# A two-helix minibinder for a Bacteroides glycoside hydrolase domain

The binder covers a surface of strands and loops on the glycoside hydrolase family 97 C-terminal domain-containing protein of Bacteroides uniformis. Here the target exposes nonpolar side chains, including Val47, Trp56, Leu60 and Leu122, alongside charged Arg49, Asp87 and Asp118. All structures and binding outcomes below come from computation, not measurement.

Target: MENHLTSLCDTPKAYEGQPGFEVLRTVPGTWDEIRVPLARMNEHVTVARRSGSDWWVGSLNNGAERNLKLELDFLSEGDYQATIYTDAEDVDRNPNHLDRQVRKVTRKDIIELNLAKDGGALLHIRRL

Starting binder, 64 residues: DKEKIEKEFEKTMDKMEKLLDKFMKAPNDKISAKERRKIQKQLFKDMMKSLKKLEELKEKLAKQ

Predicted complex (target, then binder):
């Protein structure tokens, strides 16, 4: 897949068998499109990548916990299933735990990301 | 000169893509959550360098 500036600018897991890690192990090795839907210098960044009809999104945070509102307008029209993994706030008590949510979304939806200190979120958004 | 800036922008986006790959693959059952968080802190720092580069390139393009 050739990368073009205009398309990219949209623009910018012991616990073997732990629920939630199996999806992360299926992350593609190649990508068709990359975007940066949300970023603020020295505070946070969210990068979204498409492989086929699916999107894989990563959000990274600095040392301050925060809530982000991720708009999904990088998605094409249609229904998607979002699987959302966030770092647990109390990592010292539950050091191996990711919080996991699954919900249906479209490009018109907004996902709230509650990011722990030095934590992040990972999303797999699968076309249905 | 515009073409050079656009190529550099594309390279920087490719760098960010590779950093996201490392982030997406960091959770696994072979490392602790604390070790994963340490990896994520370093990835954040690297991502900020790339983001700063993108902002600089955007400014250069706006002046073309």
């Amino acid at each position: 897949m050739e990368n073009h500036l205009t398309s990219l600018c949209d623009t910018p897991k012991a616990y073997e068998g732990q629920p939630g890690f199996e999806v992360l192990r299926t992350v593609p090795g190649t990508w068709d499109e990359i975007r940066v839907p949300l970023a603020r210098m020295n505070e946070h960044v969210t990068v979204a990548r498409r492989s086929g009809s699916d999107w894989w999104v990563g959000s990274l945070n600095n040392g301050a916990e925060r809530n982000l509102k991720l708009e999904l307008d990088f998605l094409s029209e249609g229904d998607y299933q979002a699987t959302i993994y966030t770092d647990a706030e109390d990592v010292d008590r539950n050091p191996n735990h990711l919080d996991r949510q699954v919900r249906k979304v479209t490009r018109k939806d907004i996902i709230e990301l509650n990011l722990a200190k030095d934590g992040g979120a990972l999303l797999h958004i699968r076309r249905l | 000169d515009k073409e050079k800036i656009e190529k550099e922008f594309e390279k920087t986006m490719d760098k960010m893509e590779k950093l996201l790959d490392k982030f997406m693959k960091a959770p696994n059952d072979k490392i602790s959550a604390k070790e994963r968080r340490k990896i994520q802190k370093q990835l954040f720092k690297d991502m900020m360098k790339s983001l700063k580069k993108l902002e600089e390139l955007k400014e250069k393009l706006a002046k073309q």

Each trial modifies the best design so far and is compared with it. Replaced residues always belong to the binder.

## Contacts along both helices

Will alanine in place of Arg37, with isoleucine in place of Lys41, let the binder engage the target more strongly?

Prediction: No, much less strongly. Arg37 forms a salt bridge with target Asp87 and hydrogen bonds to the target backbone, and both original residues touch target Asp118. The variant has no reliable pose, plausibly because two positive charges disappear from beside an acidic patch.

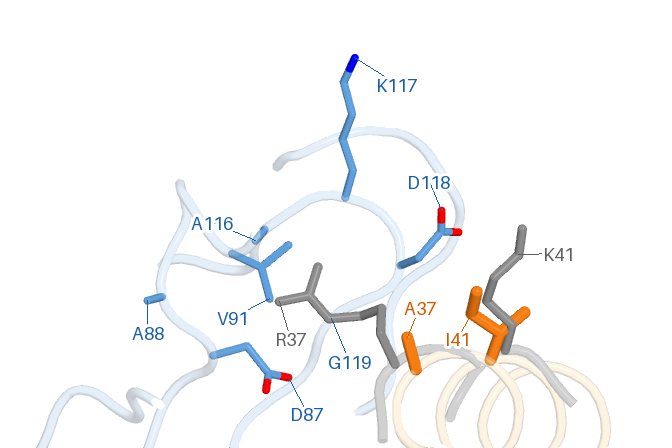
Alanine at 37 and isoleucine at 41, overlaid on the earlier pose near target Asp87 and Asp118, with old side chains gray, new ones orange and target residues blue. Each close-up shows one of several predicted models, with close polar atoms joined by dashes; the discussion ignores those that don't recur across predictions.

True or false: histidine in place of Lys25, with lysine in place of Leu51, leaves binding about equal?

Prediction: False; the variant binds far worse. Lys25 has no stable target contact, while Leu51 rests on target Ala39. No dependable pose emerges. A charge at that nonpolar contact is the likelier cause, though neither replacement is tested alone.

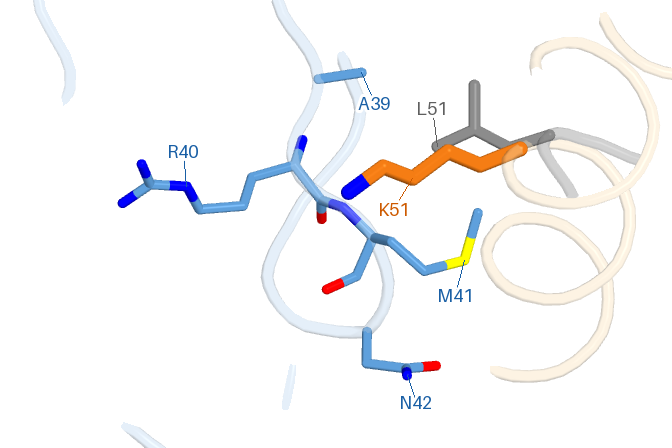
Lysine in place of Leu51, overlaid on the earlier pose near target Ala39 and Met41.

Does tryptophan in place of Phe23, with aspartate in place of Gln40, strengthen or weaken the complex?

Prediction: It weakens it greatly. Phe23 lies against target Gly58, Leu60 and Gly120 through Leu122, and Gln40 hydrogen bonds to target Asp87. The variant finds no convincing placement. The larger ring may not fit, and aspartate may repel Asp87.

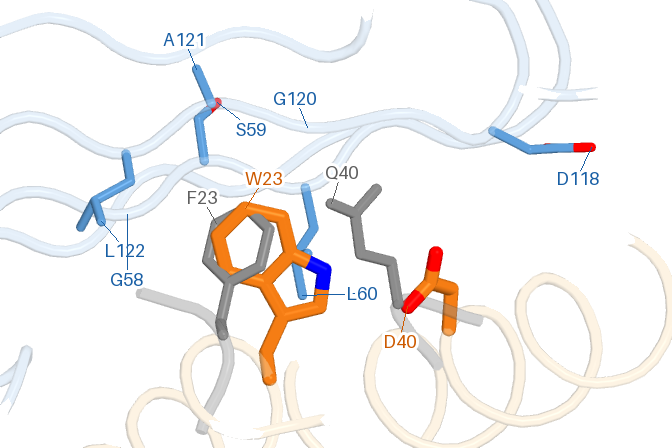
Tryptophan at 23 and aspartate at 40, with target Gly58, Leu60 and Leu122.

## Around the turn between the helices

Will tyrosine in place of Met16, with tryptophan in place of Pro27, tighten binding?

Prediction: No, it stays about the same. Position 16 only grazes the target either way. Tryptophan keeps proline's contacts with target Leu98 and Leu122 and reaches others, including Tyr85. However, the binder shifts and loses some first-helix packing, perhaps cancelling the gain.

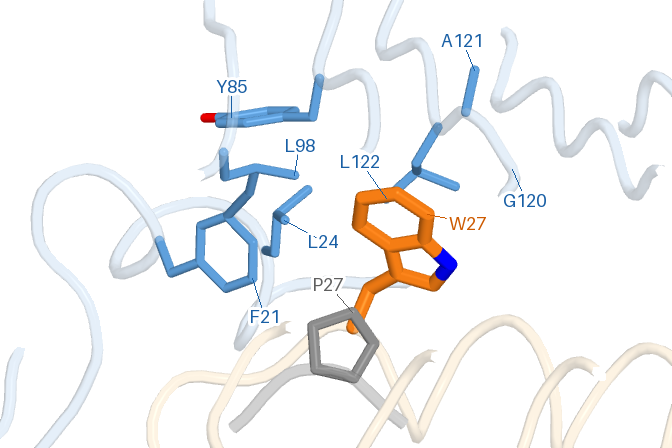
Tryptophan in place of Pro27, with target Tyr85, Leu98 and Leu122.

True or false: lysine in place of Ser32 makes little difference to binding?

Prediction: False; the variant binds worse. Serine brushes target Asn96, and lysine brushes target Pro95. Binder Arg37 loses some packing and a backbone hydrogen bond, so the cost may be indirect, through a change in how the loop seats the second helix.

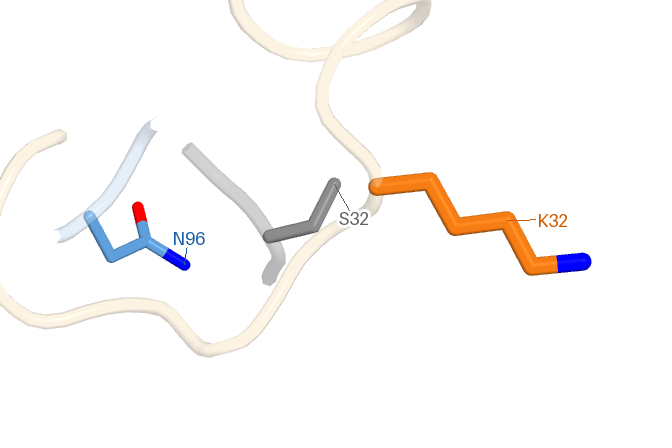
Lysine in place of Ser32, near target Asn96.

Does methionine in place of Pro27 strengthen or weaken the complex?

Prediction: It strengthens it greatly. Methionine retains target Leu98 and Leu122 and adds Tyr85 and Ala121, while binder Ser32 and Arg36 gain hydrogen bonds. A flexible nonpolar chain probably fills this hollow more comfortably than short proline or bulky tryptophan. The replacement is carried forward.

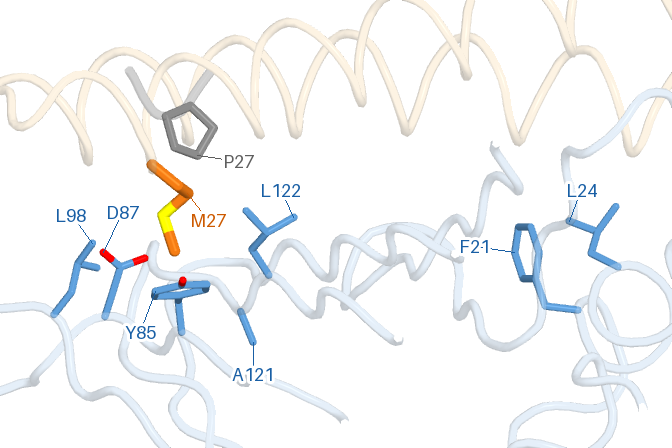
Methionine in place of Pro27, with target Tyr85, Leu98, Ala121 and Leu122.

## The acidic patch and the central sheet

Will phenylalanine in place of Arg36, with lysine in place of Gln40, give a firmer hold?

Prediction: Yes, firmer. Phenylalanine gives up arginine's salt bridge to target Asp87 and makes only slight contact. Lysine turns glutamine's hydrogen bond with Asp87 into a salt bridge, still lying against target Leu60 and Gly119. Position 40 may be the better place for that charge, but the gain belongs to the pair. Both are kept.

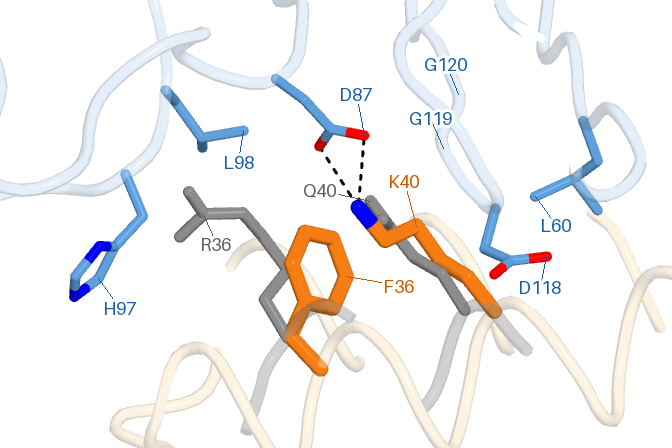
Phenylalanine at 36 and lysine at 40, with target Leu60, Asp87 and Leu98.

True or false: alanine in place of Glu17, with isoleucine in place of Met24, leaves binding about equal?

Prediction: False; the variant binds better. Alanine loses a salt bridge to target Arg49 but still touches target Trp31 and Ile34. Isoleucine, like methionine, meets target Trp56 and Leu122. Binder Leu20 and Met27 now reach Trp56 too, suggesting that the more compact pair lets the helix settle closer. Both are kept.

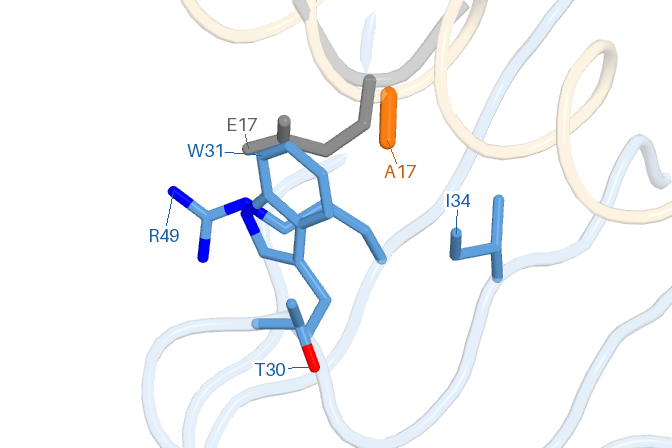
Alanine in place of Glu17, with target Trp31, Ile34 and Arg49.

Does leucine in place of both Arg37 and Met47 strengthen or weaken the complex?

Prediction: It weakens it. Position 37 loses its salt bridge, by now with target Asp118. Leucine at 47 keeps target Val45 but misses target Val47 and Leu60, and the binder shifts. Lost charge or shorter reach could each contribute.

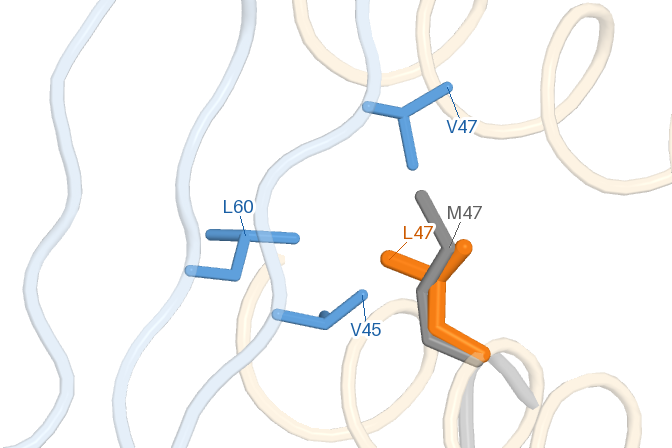
Leucine in place of Met47, with target Val45, Val47 and Leu60 and the old binder overlaid on the new pose.

Will valine in place of Phe9 let the binder engage more strongly?

Prediction: No, about as strongly. Phenylalanine touches target Leu8 and Phe21, whereas valine has no lasting contact. The salt bridge from binder Glu10 to target Arg25 also goes, so these peripheral contacts seem dispensable.

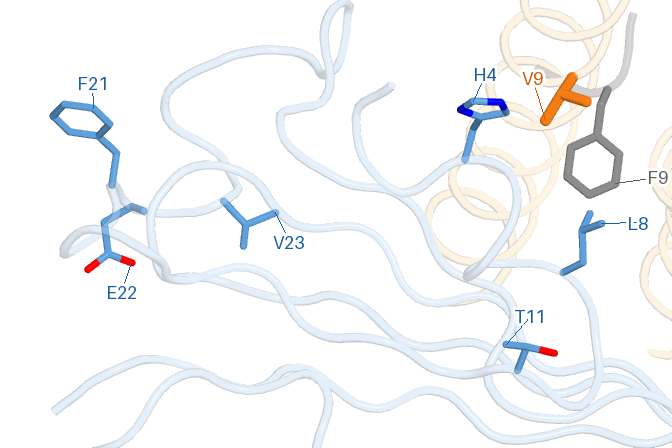
Valine in place of Phe9, near target Leu8 and Phe21.

True or false: phenylalanine in place of Leu20, with arginine in place of Ile24, preserves binding?

Prediction: False; the variant binds far worse. Phenylalanine trades target Val47 and Arg49 for Gly58 and Leu122. Arginine loses isoleucine's contact with target Trp56 and brings a positive charge close to Arg49. Repulsion and disturbed packing are both plausible causes.

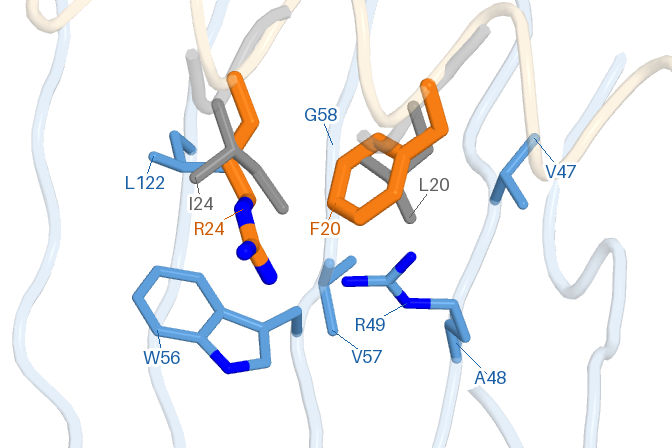
Phenylalanine at 20 and arginine at 24, with target Val47, Arg49, Trp56 and Leu122.

## The face of the second helix

Does lysine in place of Arg37, with leucine in place of Glu55, strengthen or weaken the complex?

Prediction: It does neither. Lysine stays against target Asp118 without arginine's salt bridge, so a nearby positive charge may suffice. Glu55 hardly reaches the target, while leucine touches target Met41, with no net benefit from the pair.

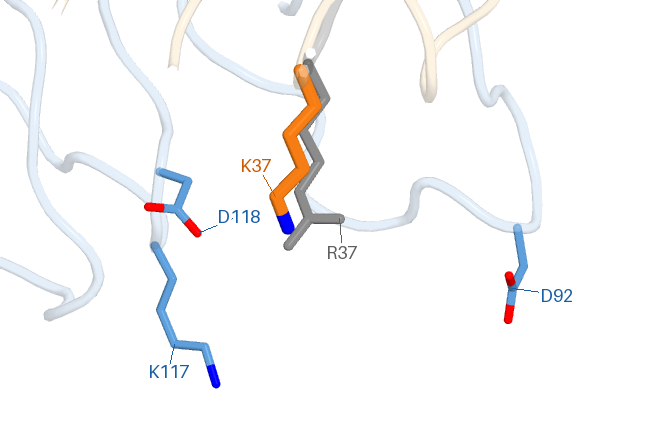
Lysine in place of Arg37, near target Lys117 and Asp118.

Will tyrosine in place of Phe44 tighten binding?

Prediction: No, it stays about the same. Both rings lie against target Leu60, Asn61 and Asn62. Tyrosine adds hydrogen bonds to the backbone of target Asn42 and Glu43, which may only repay the cost of taking its hydroxyl out of water.

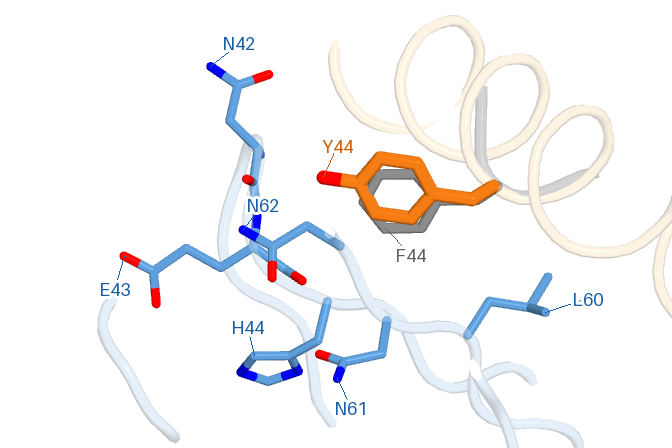
Tyrosine in place of Phe44, with target Asn42, Glu43 and Leu60.

## The outer ends and their neighbors

True or false: aspartate in place of Glu10, with glutamine in place of Met16, leaves binding about equal?

Prediction: False; the variant binds far worse. The shorter aspartate loses glutamate's contacts with target His4, Leu5 and Arg25. Glutamine keeps target Val47 but loses Val36. Since the Arg25 salt bridge vanished harmlessly with valine at 9, a polar amide between valines is the stronger suspect.

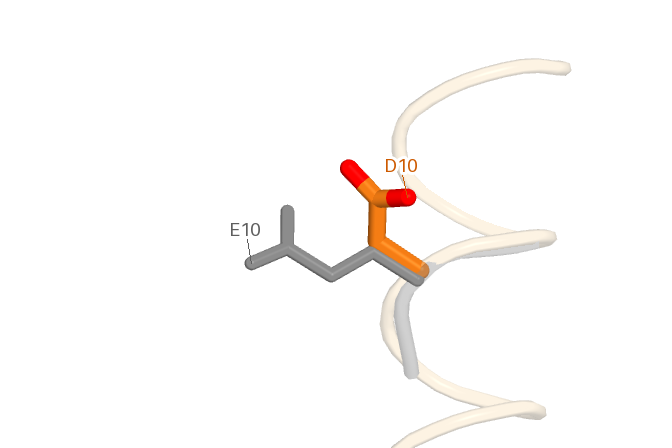
Aspartate in place of Glu10, with the old binder overlaid on the new pose and no target residue close enough to draw.

Does lysine in place of Glu6, with asparagine in place of Met16, strengthen or weaken the complex?

Prediction: It weakens it. Position 6 lets go of target Leu8, and asparagine, like glutamine, loses target Val36. This again suggests that 16 prefers a largely nonpolar side chain, although it never changes alone.

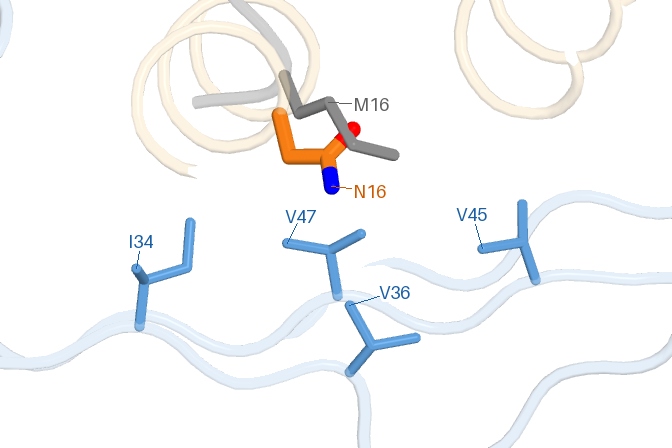
Asparagine in place of Met16, with target Val36 and Val47.

Will glutamate in place of Leu20, with lysine in place of Leu54, give a firmer hold?

Prediction: No, a weaker one. Glutamate gains a salt bridge to target Arg49 and a hydrogen bond to the backbone of target Gly58, but loses Trp56 and Val57. Lysine leaves target Phe21 for Val36, and the binder shifts. The polar bonds apparently cannot offset the lost nonpolar packing.

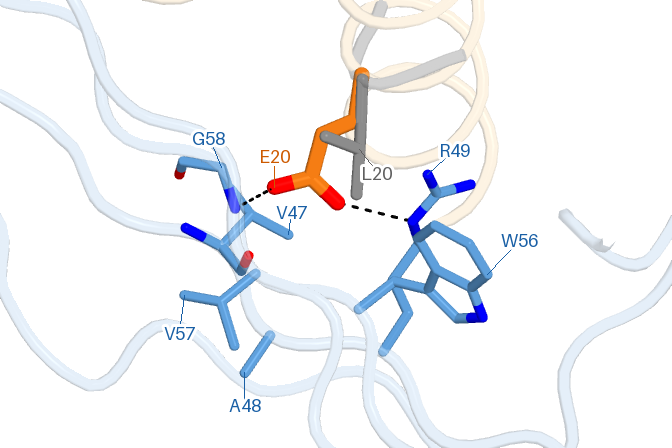
Glutamate in place of Leu20, with target Arg49, Trp56 and Gly58 and the old binder overlaid on the new pose.

True or false: asparagine in place of Glu10, with glutamate in place of Leu51, preserves binding?

Prediction: False; the variant binds worse. Asparagine loses Glu10's target contacts. Glutamate keeps target Ala39 but loses Phe21 and Met41, and the pose moves. Together with the earlier lysine, this suggests that either charge is unwelcome at 51.

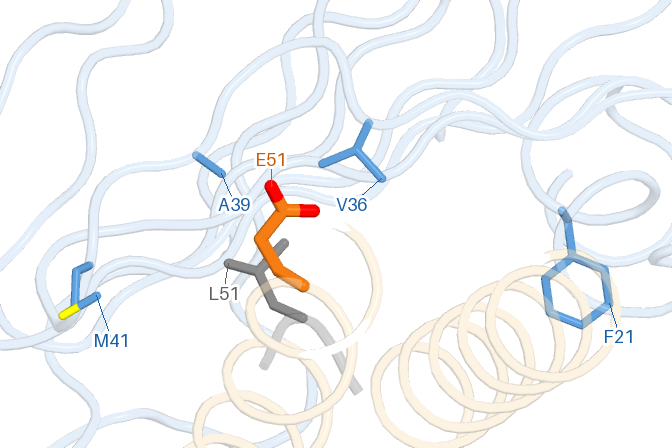
Glutamate in place of Leu51, near target Phe21, Ala39 and Met41.

## What this surface asks of a binder

The best design overall carries Ala17, Ile24, Met27, Phe36 and Lys40, and is predicted to bind far better than the starting binder.

Final sequence: DKEKIEKEFEKTMDKMAKLLDKFIKAMNDKISAKEFRKIKKQLFKDMMKSLKKLEELKEKLAKQ

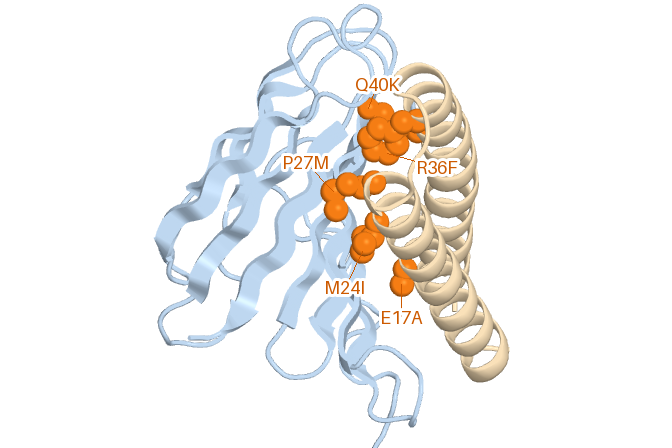
The final complex, with the target pale blue, the binder pale orange and side chains that differ from the start as orange spheres.

The predictions favor well-fitted nonpolar packing from binder Leu20, Phe23, Ile24 and Met27 across the target's Trp56 and Leu122 region. Methionine at 27 is the one gain traced to a single replacement. Evidence from paired replacements also favors a small residue at 17, methionine at 16 and 47, and leucine at 51. Position 44 accepts phenylalanine or tyrosine, while the ring at 9 appears optional.

Facing target Asp87 and Asp118, the predictions favor positive side chains: lysine at 40, paired with phenylalanine at 36, and arginine or lysine at 37. They disfavor lysine at 32 and, less certainly, an acid at 40, larger rings at 20 or 23, amides at 16, shorter side chains at 10, and charges at 20, 24, 51 or 54.